The target was bacterial large ribosomal subunit protein uL29: MKWTEIKTKQVSELEHDLATAKARIVDLRFKAQSGALKHVHEIGSARKEISHLLTRIHQLRHTDGSSDISGKQE

The starting binder was a 117-residue nanobody: QVQLQESGGGLVQAGGSLRLSCAASGSIDDDVEMGWYRQAPGKQRELVAVILSGVTRYADSVKGRFTISRDNAKNTVYLQMDSLRPEDTAVYYCNALPFSPYPPDYWGQGTQVTVSS

Backbone model:
Amino acid sequence: MKWTEIKTKQVSELEHDLATAKARIVDLRFKAQSGALKHVHEIGSARKEISHLLTRIHQLRHTDGSSDISGKQE
Amino acid sequence: QVQLQESGGGLVQAGGSLRLSCAASGSIDDDVEMGWYRQAPGKQRELVAVILSGVTRYADSVKGRFTISRDNAKNTVYLQMDSLRPEDTAVYYCNALPFSPYPPDYWGQGTQVTVSS
């Protein structure tokens, strides 16, 4: 999922996408172990997608729902 | 830095149960992928169970017998191992994988599980 698509979504949509991506990376872990995963960099791509989703959800919570929690850094 | 410490290993008879614990020195939350691996003598390390938020998965060899869980308040991940078999004999390792562009994998030192027939 591209960053440009992530930036246009609401938090609820992003949380759904995040749950889907988490299930996918866990399945990829076991595919890699069984030899069923053709391209090991799919794991890296899935990690990057999750990282982007978490970053965006964190941004939105800091500007909307998280605006009540000032000083949030990491 | 996160340091991981496994405990709960030991000697158990076939059909018995053990619960492994993995205590983290730093904060682990639902967005950190936690897993249990094992390595038997002369074999390569294999993935046994993974938990990421509410998603859990297991190797086919342990499905239905092992349960992974986490307690974020205690910064601890558990592996409940039931109906143990001699082939489950291995050193069990806890693993943590945060989702950032460049963190290393975090590994515990391992805890020995020995299942006697």

The site lay on the target's helices, where hydrophobic Ile25, Val26, Phe30, Ile50 and Leu54 sat among charged Lys22, Asp27, Arg29 and Arg47. The nanobody approached it with all three CDR loops and framework Leu47. Numbering is sequential along each chain, rather than by an antibody scheme. All structures and outcomes reflect a computational model's assessment, and none was measured experimentally.

## Round 1: position 30

Replacing the binder's CDR1 Asp30 with Lys was predicted to destabilize the complex. Asp30 had grazed the target's Lys22, whereas lysine made no lasting contact, and binder Phe99 lost target Ile25. Positive charge may have been unwelcome near Lys22.

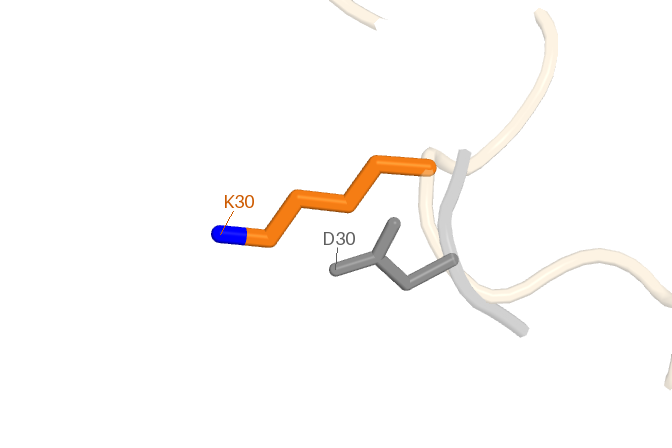
Asp30 to Lys, with no target residue near enough to draw; close-ups show old side chains in gray, new ones in orange and target residues in blue. The close-ups each come from a single predicted structure, whose polar contacts are dashed; only those that persist from model to model count as bonds in the text.

## Round 2: positions 31, 52 and 99

Asp31 to Pro, Leu52 to Arg and Phe99 to Leu were strongly disfavored by the calculation. No reliable pose emerged. Originally, Asp31 formed a salt bridge with target Lys22, Leu52 (CDR2) lay against Lys22 and Val26, and Phe99 (CDR3) covered Ile25, Arg47 and Ile50. Any of the replacements could have been responsible.

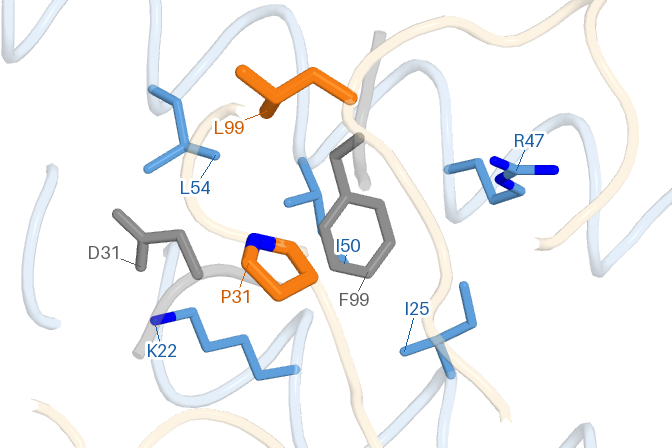
Phe99 to Leu and Asp31 to Pro, overlaid on the incumbent's pose, with target Lys22, Ile25 and Ile50.

## Round 3: position 99

With Phe99 to Trp, the nanobody was predicted to bind more weakly. The larger ring kept the target's Arg47 and Ile50 but exchanged Ile25 for Leu54, suggesting that phenylalanine fitted this patch better.

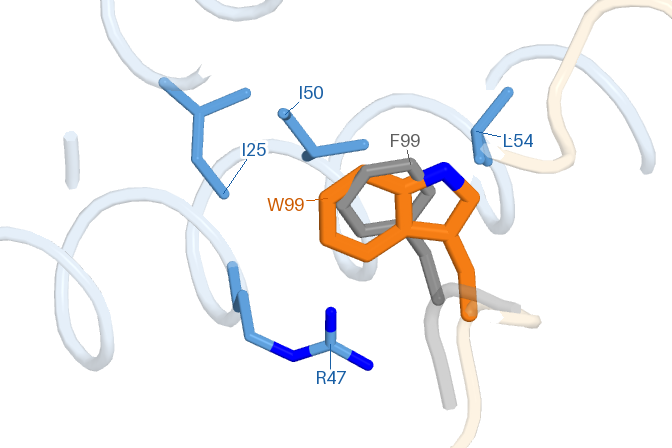
Phe99 to Trp, with target Ile25, Arg47, Ile50 and Leu54.

## Round 4: position 57

Arg57 to Tyr, in CDR2, was expected to hurt greatly. Arginine had rested on the target's Val26 and Phe30 while pairing with Asp27. The variant could not be placed with confidence, plausibly because tyrosine cannot form that salt bridge.

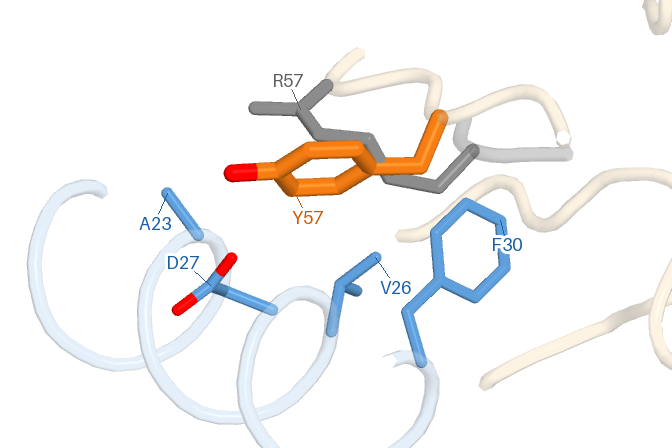
Arg57 to Tyr, with target Val26, Asp27 and Phe30.

## Round 5: position 56

The calculation favored Thr56 to Ile, in CDR2, and this variant became the incumbent. Neither side chain touched the target consistently. Binder Leu97 newly reached target Arg47, so the benefit may have been indirect.

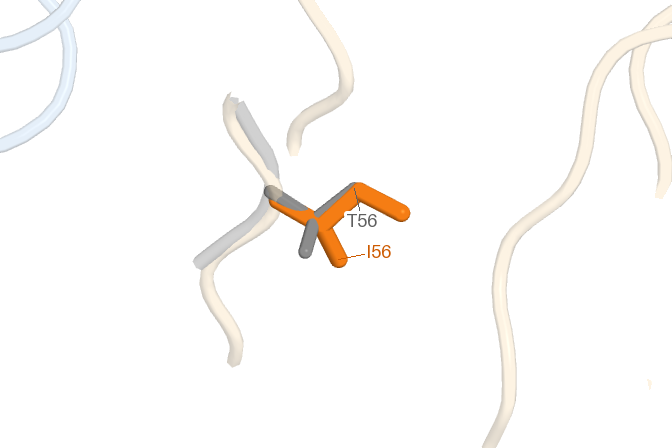
Thr56 to Ile, with no target residue within drawing range.

## Round 6: positions 31, 33 and 102

Together, Asp31 to Glu, Glu33 to Leu and Tyr102 to Asp were predicted to weaken binding. Glu31 preserved the contacts with target Lys22 and Leu54, and position 102 stayed unengaged. Leu33 lay against Ile25 and Arg29 but gave up the salt bridge to Arg29, a possible cause. Binder Tyr37 and Asn95 gained hydrogen bonds to that arginine, while Leu52 lost target Val26.

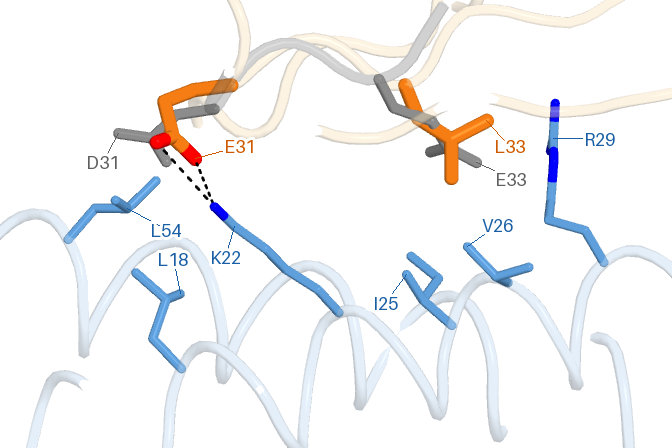
Asp31 to Glu and Glu33 to Leu, with target Lys22, Ile25, Arg29 and Leu54.

## Round 7: positions 33, 52 and 97

Glu33 to Thr, Leu52 to Met and Leu97 to Ile were predicted to destabilize the complex severely. The binding orientation became uncertain. Threonine removed the charge facing target Arg29, but the other replacements altered side chains touching Lys22, Val26 and Arg47, leaving the cause unresolved.

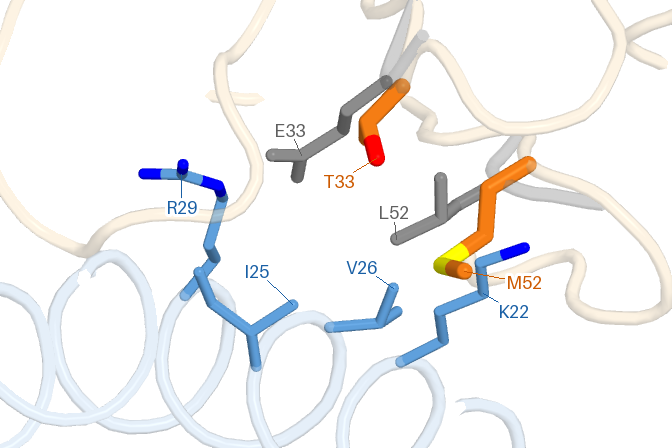
Leu52 to Met and Glu33 to Thr, overlaid on the incumbent's pose, with target Lys22, Val26 and Arg29.

## Round 8: position 33

Shortening CDR1 Glu33 to Asp was disfavored by the calculation. Packing and the salt bridge with target Arg29 both persisted, and binder Tyr37 added a hydrogen bond to it. The contacts therefore did not explain the loss.

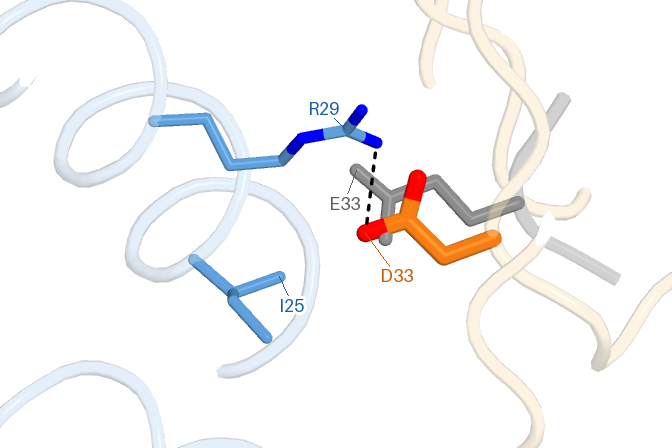
Glu33 to Asp, with target Ile25 and Arg29.

## Round 9: position 50

Weaker binding was predicted for Val50 to Tyr, in CDR2. Tyrosine kept the target's Val26 and Phe30 and reached Arg29, while binder Glu33 stopped packing against Arg29 and gained a salt bridge to Arg47. The ring may have crowded its neighbor.

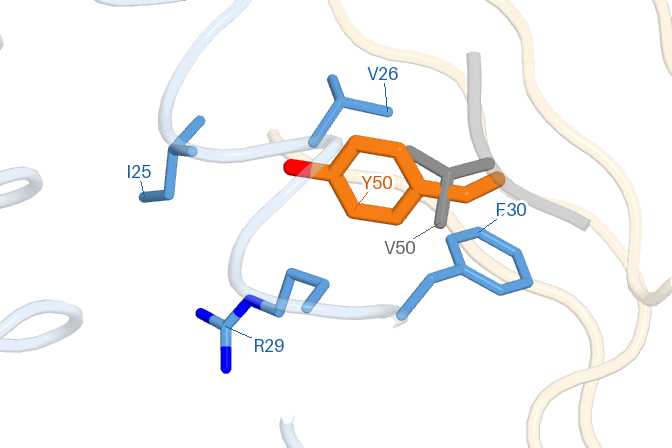
Val50 to Tyr, with target Val26, Arg29 and Phe30.

## Round 10: positions 31, 52 and 99

Asp31 to Glu, Leu52 to Thr and Phe99 to Tyr were expected to hurt substantially. Glu31 again retained its partners, but the small, polar Thr52 only brushed target Lys22 and Val26. Tyr99 kept Ile25 and Ile50, losing Arg47 and a backbone hydrogen bond to Ser51. Reduced packing probably outweighed new hydrogen bonds from the CDR3 backbone to Arg47.

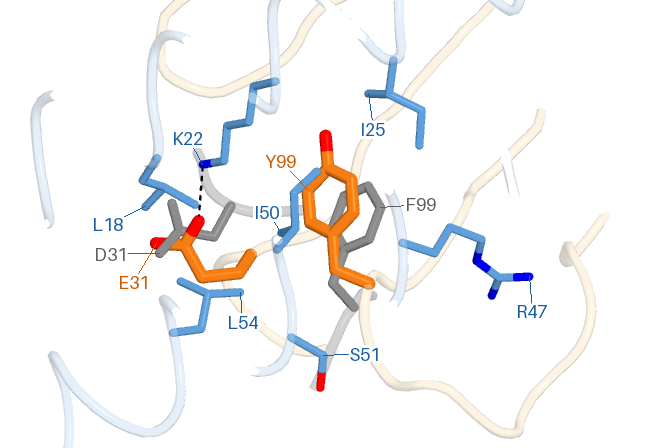
Phe99 to Tyr and Asp31 to Glu, with target Lys22, Ile25, Arg47 and Ile50.

## Round 11: positions 52 and 53

Leu52 to Phe with Ser53 to Gly was predicted to stabilize the complex, and both were carried forward. Phenylalanine extended leucine's contacts with target Lys22 and Val26 to Ile25 and Ile50, plausibly covering more hydrophobic surface. Glycine surrendered serine's hydrogen bond to Lys22, but that lysine gained a backbone hydrogen bond with binder Asp30 and packing from Val55.

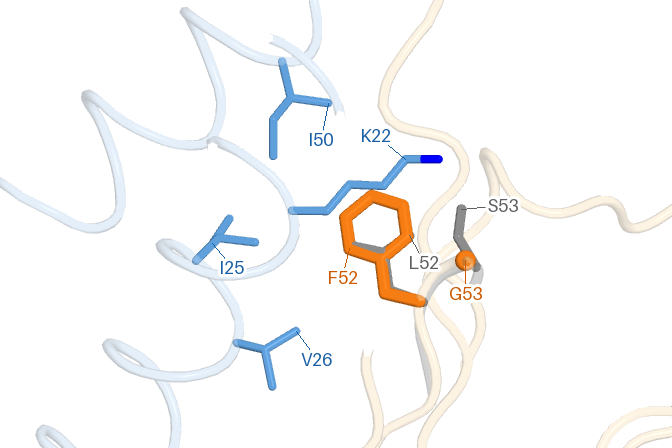
Leu52 to Phe and Ser53 to Gly, with target Lys22, Ile25, Val26 and Ile50.

## Round 12: positions 50, 100 and 102

Val50 to Leu, Ser100 to Ala and Tyr102 to Asp left predicted binding essentially unchanged, and the incumbent stood. Leu50 added target Arg29 to Val26 and Phe30, Ala100 settled against Leu54 where serine had only skimmed it, and position 102 remained free. The extra packing brought no net benefit.

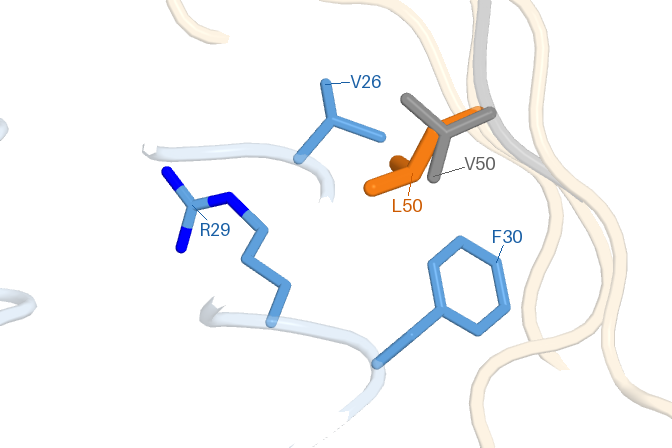
Val50 to Leu, with target Val26, Arg29 and Phe30.

## Round 13: positions 30, 97 and 99

The calculation heavily disfavored the combination of Asp30 to Tyr, Leu97 to Asp and Phe99 to Leu. Asp97 formed salt bridges with target Arg29 and Arg47, but Tyr30 lost the backbone hydrogen bond to Lys22, and Leu99 lost Ile25 and Ser51. The new ion pairs apparently could not compensate.

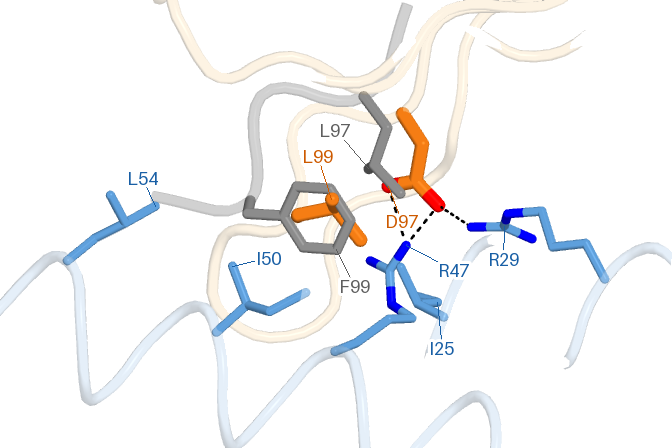
Phe99 to Leu and Leu97 to Asp, with target Ile25, Arg29, Arg47 and Ile50.

## Round 14: positions 57 and 58

A variant carrying Arg57 to Tyr and Tyr58 to Gln was predicted to bind more weakly. Position 58 touched target Phe30 only lightly, before and after. Tyr57 maintained packing against Val26 and Phe30 without the Asp27 salt bridge, again pointing to the value of positive charge here.

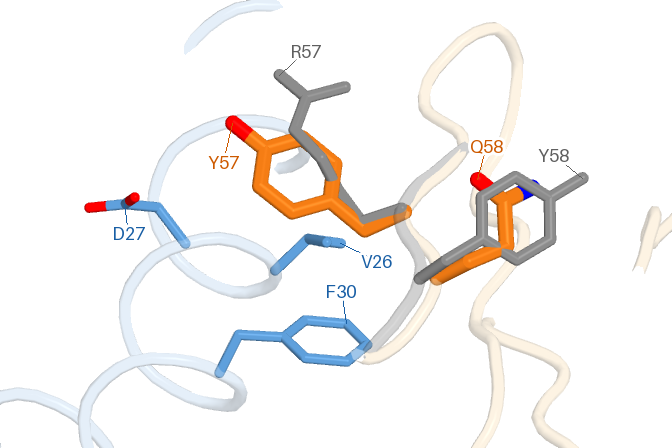
Arg57 to Tyr and Tyr58 to Gln, with target Val26, Asp27 and Phe30.

## Round 15: positions 52 and 100

Returning Phe52 to Leu, alongside Ser100 to Gly, was expected to hurt. Leucine relinquished target Ile25 and Ile50, and binder Phe99 also lost Ile25, although Gly100 gained a backbone hydrogen bond to Ser51. This supported a role for the ring at 52 without isolating it.

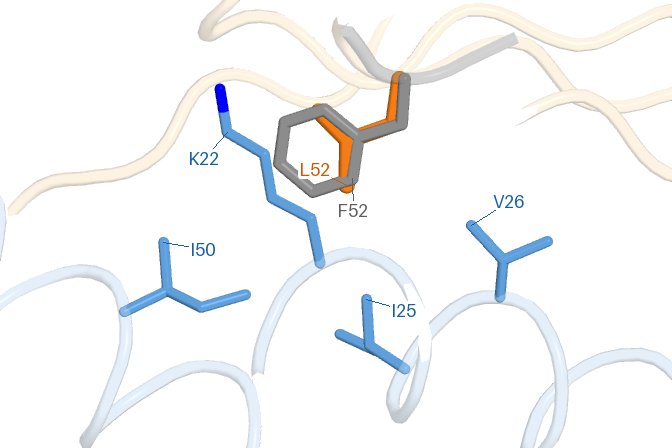
Phe52 to Leu, with target Lys22, Ile25, Val26 and Ile50.

## Round 16: positions 57, 97 and 103

Tighter binding was predicted for Arg57 to Lys, Leu97 to Ile and Pro103 to Asp, which all entered the incumbent. Lysine preserved the packing against target Val26 and Phe30 and the Asp27 salt bridge. Ile97 only grazed Arg29 and Arg47, where leucine had packed against Arg47, and position 103 had no stable partner either way. These contacts left the gain unexplained.

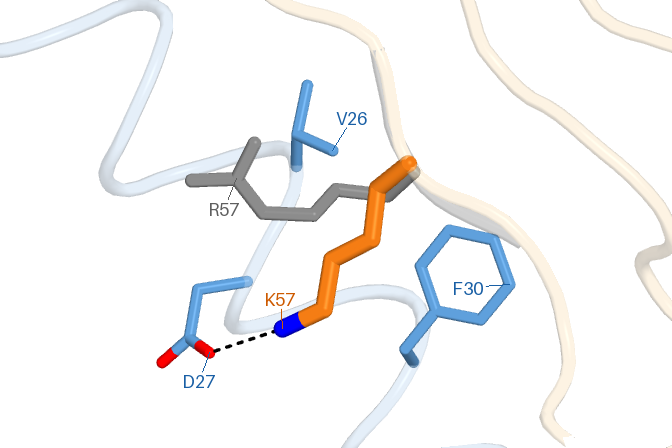
Arg57 to Lys, with target Val26, Asp27 and Phe30.

## Round 17: positions 52 and 97

Phe52 to Tyr with Ile97 to Lys was predicted to destabilize the complex markedly. Tyrosine hydrogen-bonded to the backbone of target Ala23 but left Ile25 and Ile50, and binder Asp30 and Val55 lost Lys22. Lys97 lay against the like-charged Arg29. Either the hydroxyl or the added charge could have contributed.

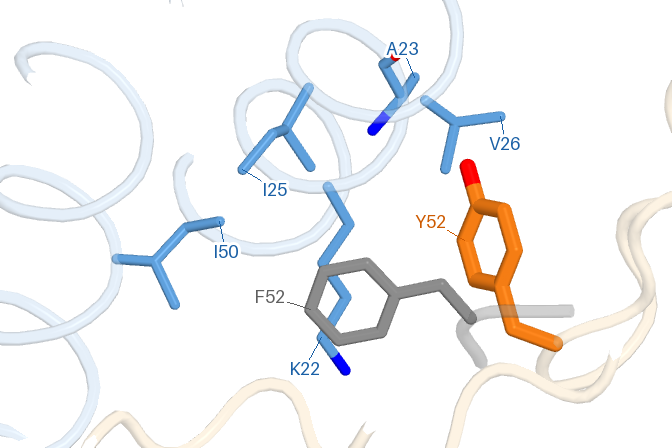
Phe52 to Tyr, with target Lys22, Ala23, Ile25, Val26 and Ile50.

## Round 18: positions 52 and 105

Much weaker binding was predicted for Phe52 to His with Asp105 to Glu. The more polar histidine retained only target Lys22, and Glu105 lost aspartate's salt bridge to Arg47. Binder Phe99 also shifted from Ile25, Arg47 and Ile50 to Ser51 and Leu54, so both hydrophobic and charged contacts suffered.

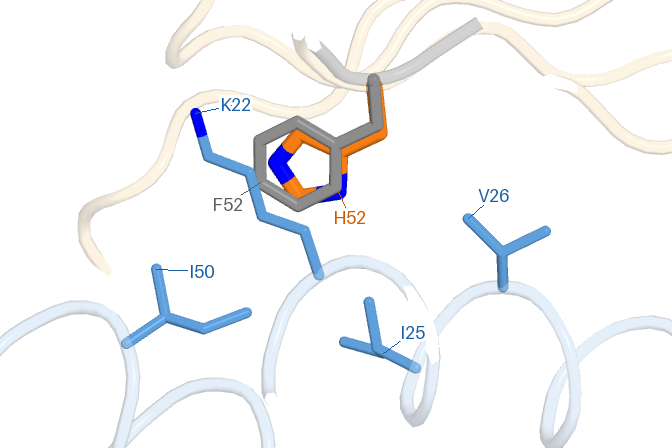
Phe52 to His, with target Lys22, Ile25, Val26 and Ile50.

## The final design and the target's preferences

The best design came from round 16: QVQLQESGGGLVQAGGSLRLSCAASGSIDDDVEMGWYRQAPGKQRELVAVIFGGVIKYADSVKGRFTISRDNAKNTVYLQMDSLRPEDTAVYYCNAIPFSPYDPDYWGQGTQVTVSS

It combined Leu52 to Phe, Ser53 to Gly, Thr56 to Ile, Arg57 to Lys, Leu97 to Ile and Pro103 to Asp. Its interface was modelled with confidence, and it was predicted to bind far more tightly than the starting nanobody.

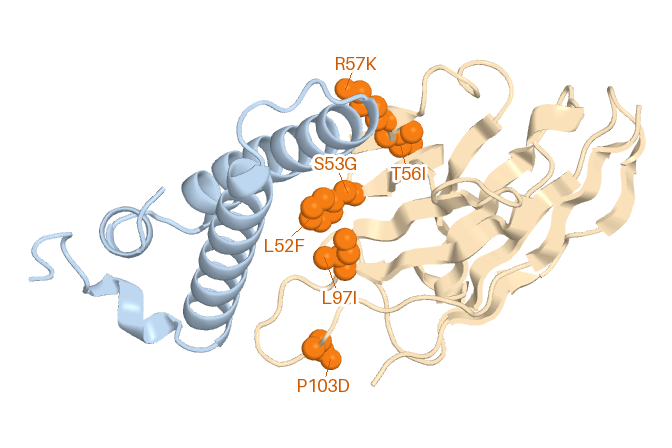
The final complex, with the target pale blue, the binder pale orange and side chains differing from the start as orange spheres.

The predictions favored phenylalanines at binder positions 52 and 99, both covering the target's Ile25 and Ile50. Aliphatic residues at 47, 50 and 55 completed the packing around target Val26 and Phe30. Complementary charges bordered this core: binder Asp31 faced target Lys22, Glu33 faced Arg29, Asp105 faced Arg47, and Lys or Arg at 57 faced Asp27.

The calculation disfavored Trp99, Tyr50, Tyr57, Lys30 and Asp33 as single replacements. Combinations argued less directly against smaller or more polar residues at 52 and 99, an uncharged residue at 33, and either charge at 97. Additional salt bridges or hydrogen bonds did not rescue variants that lost their hydrophobic packing.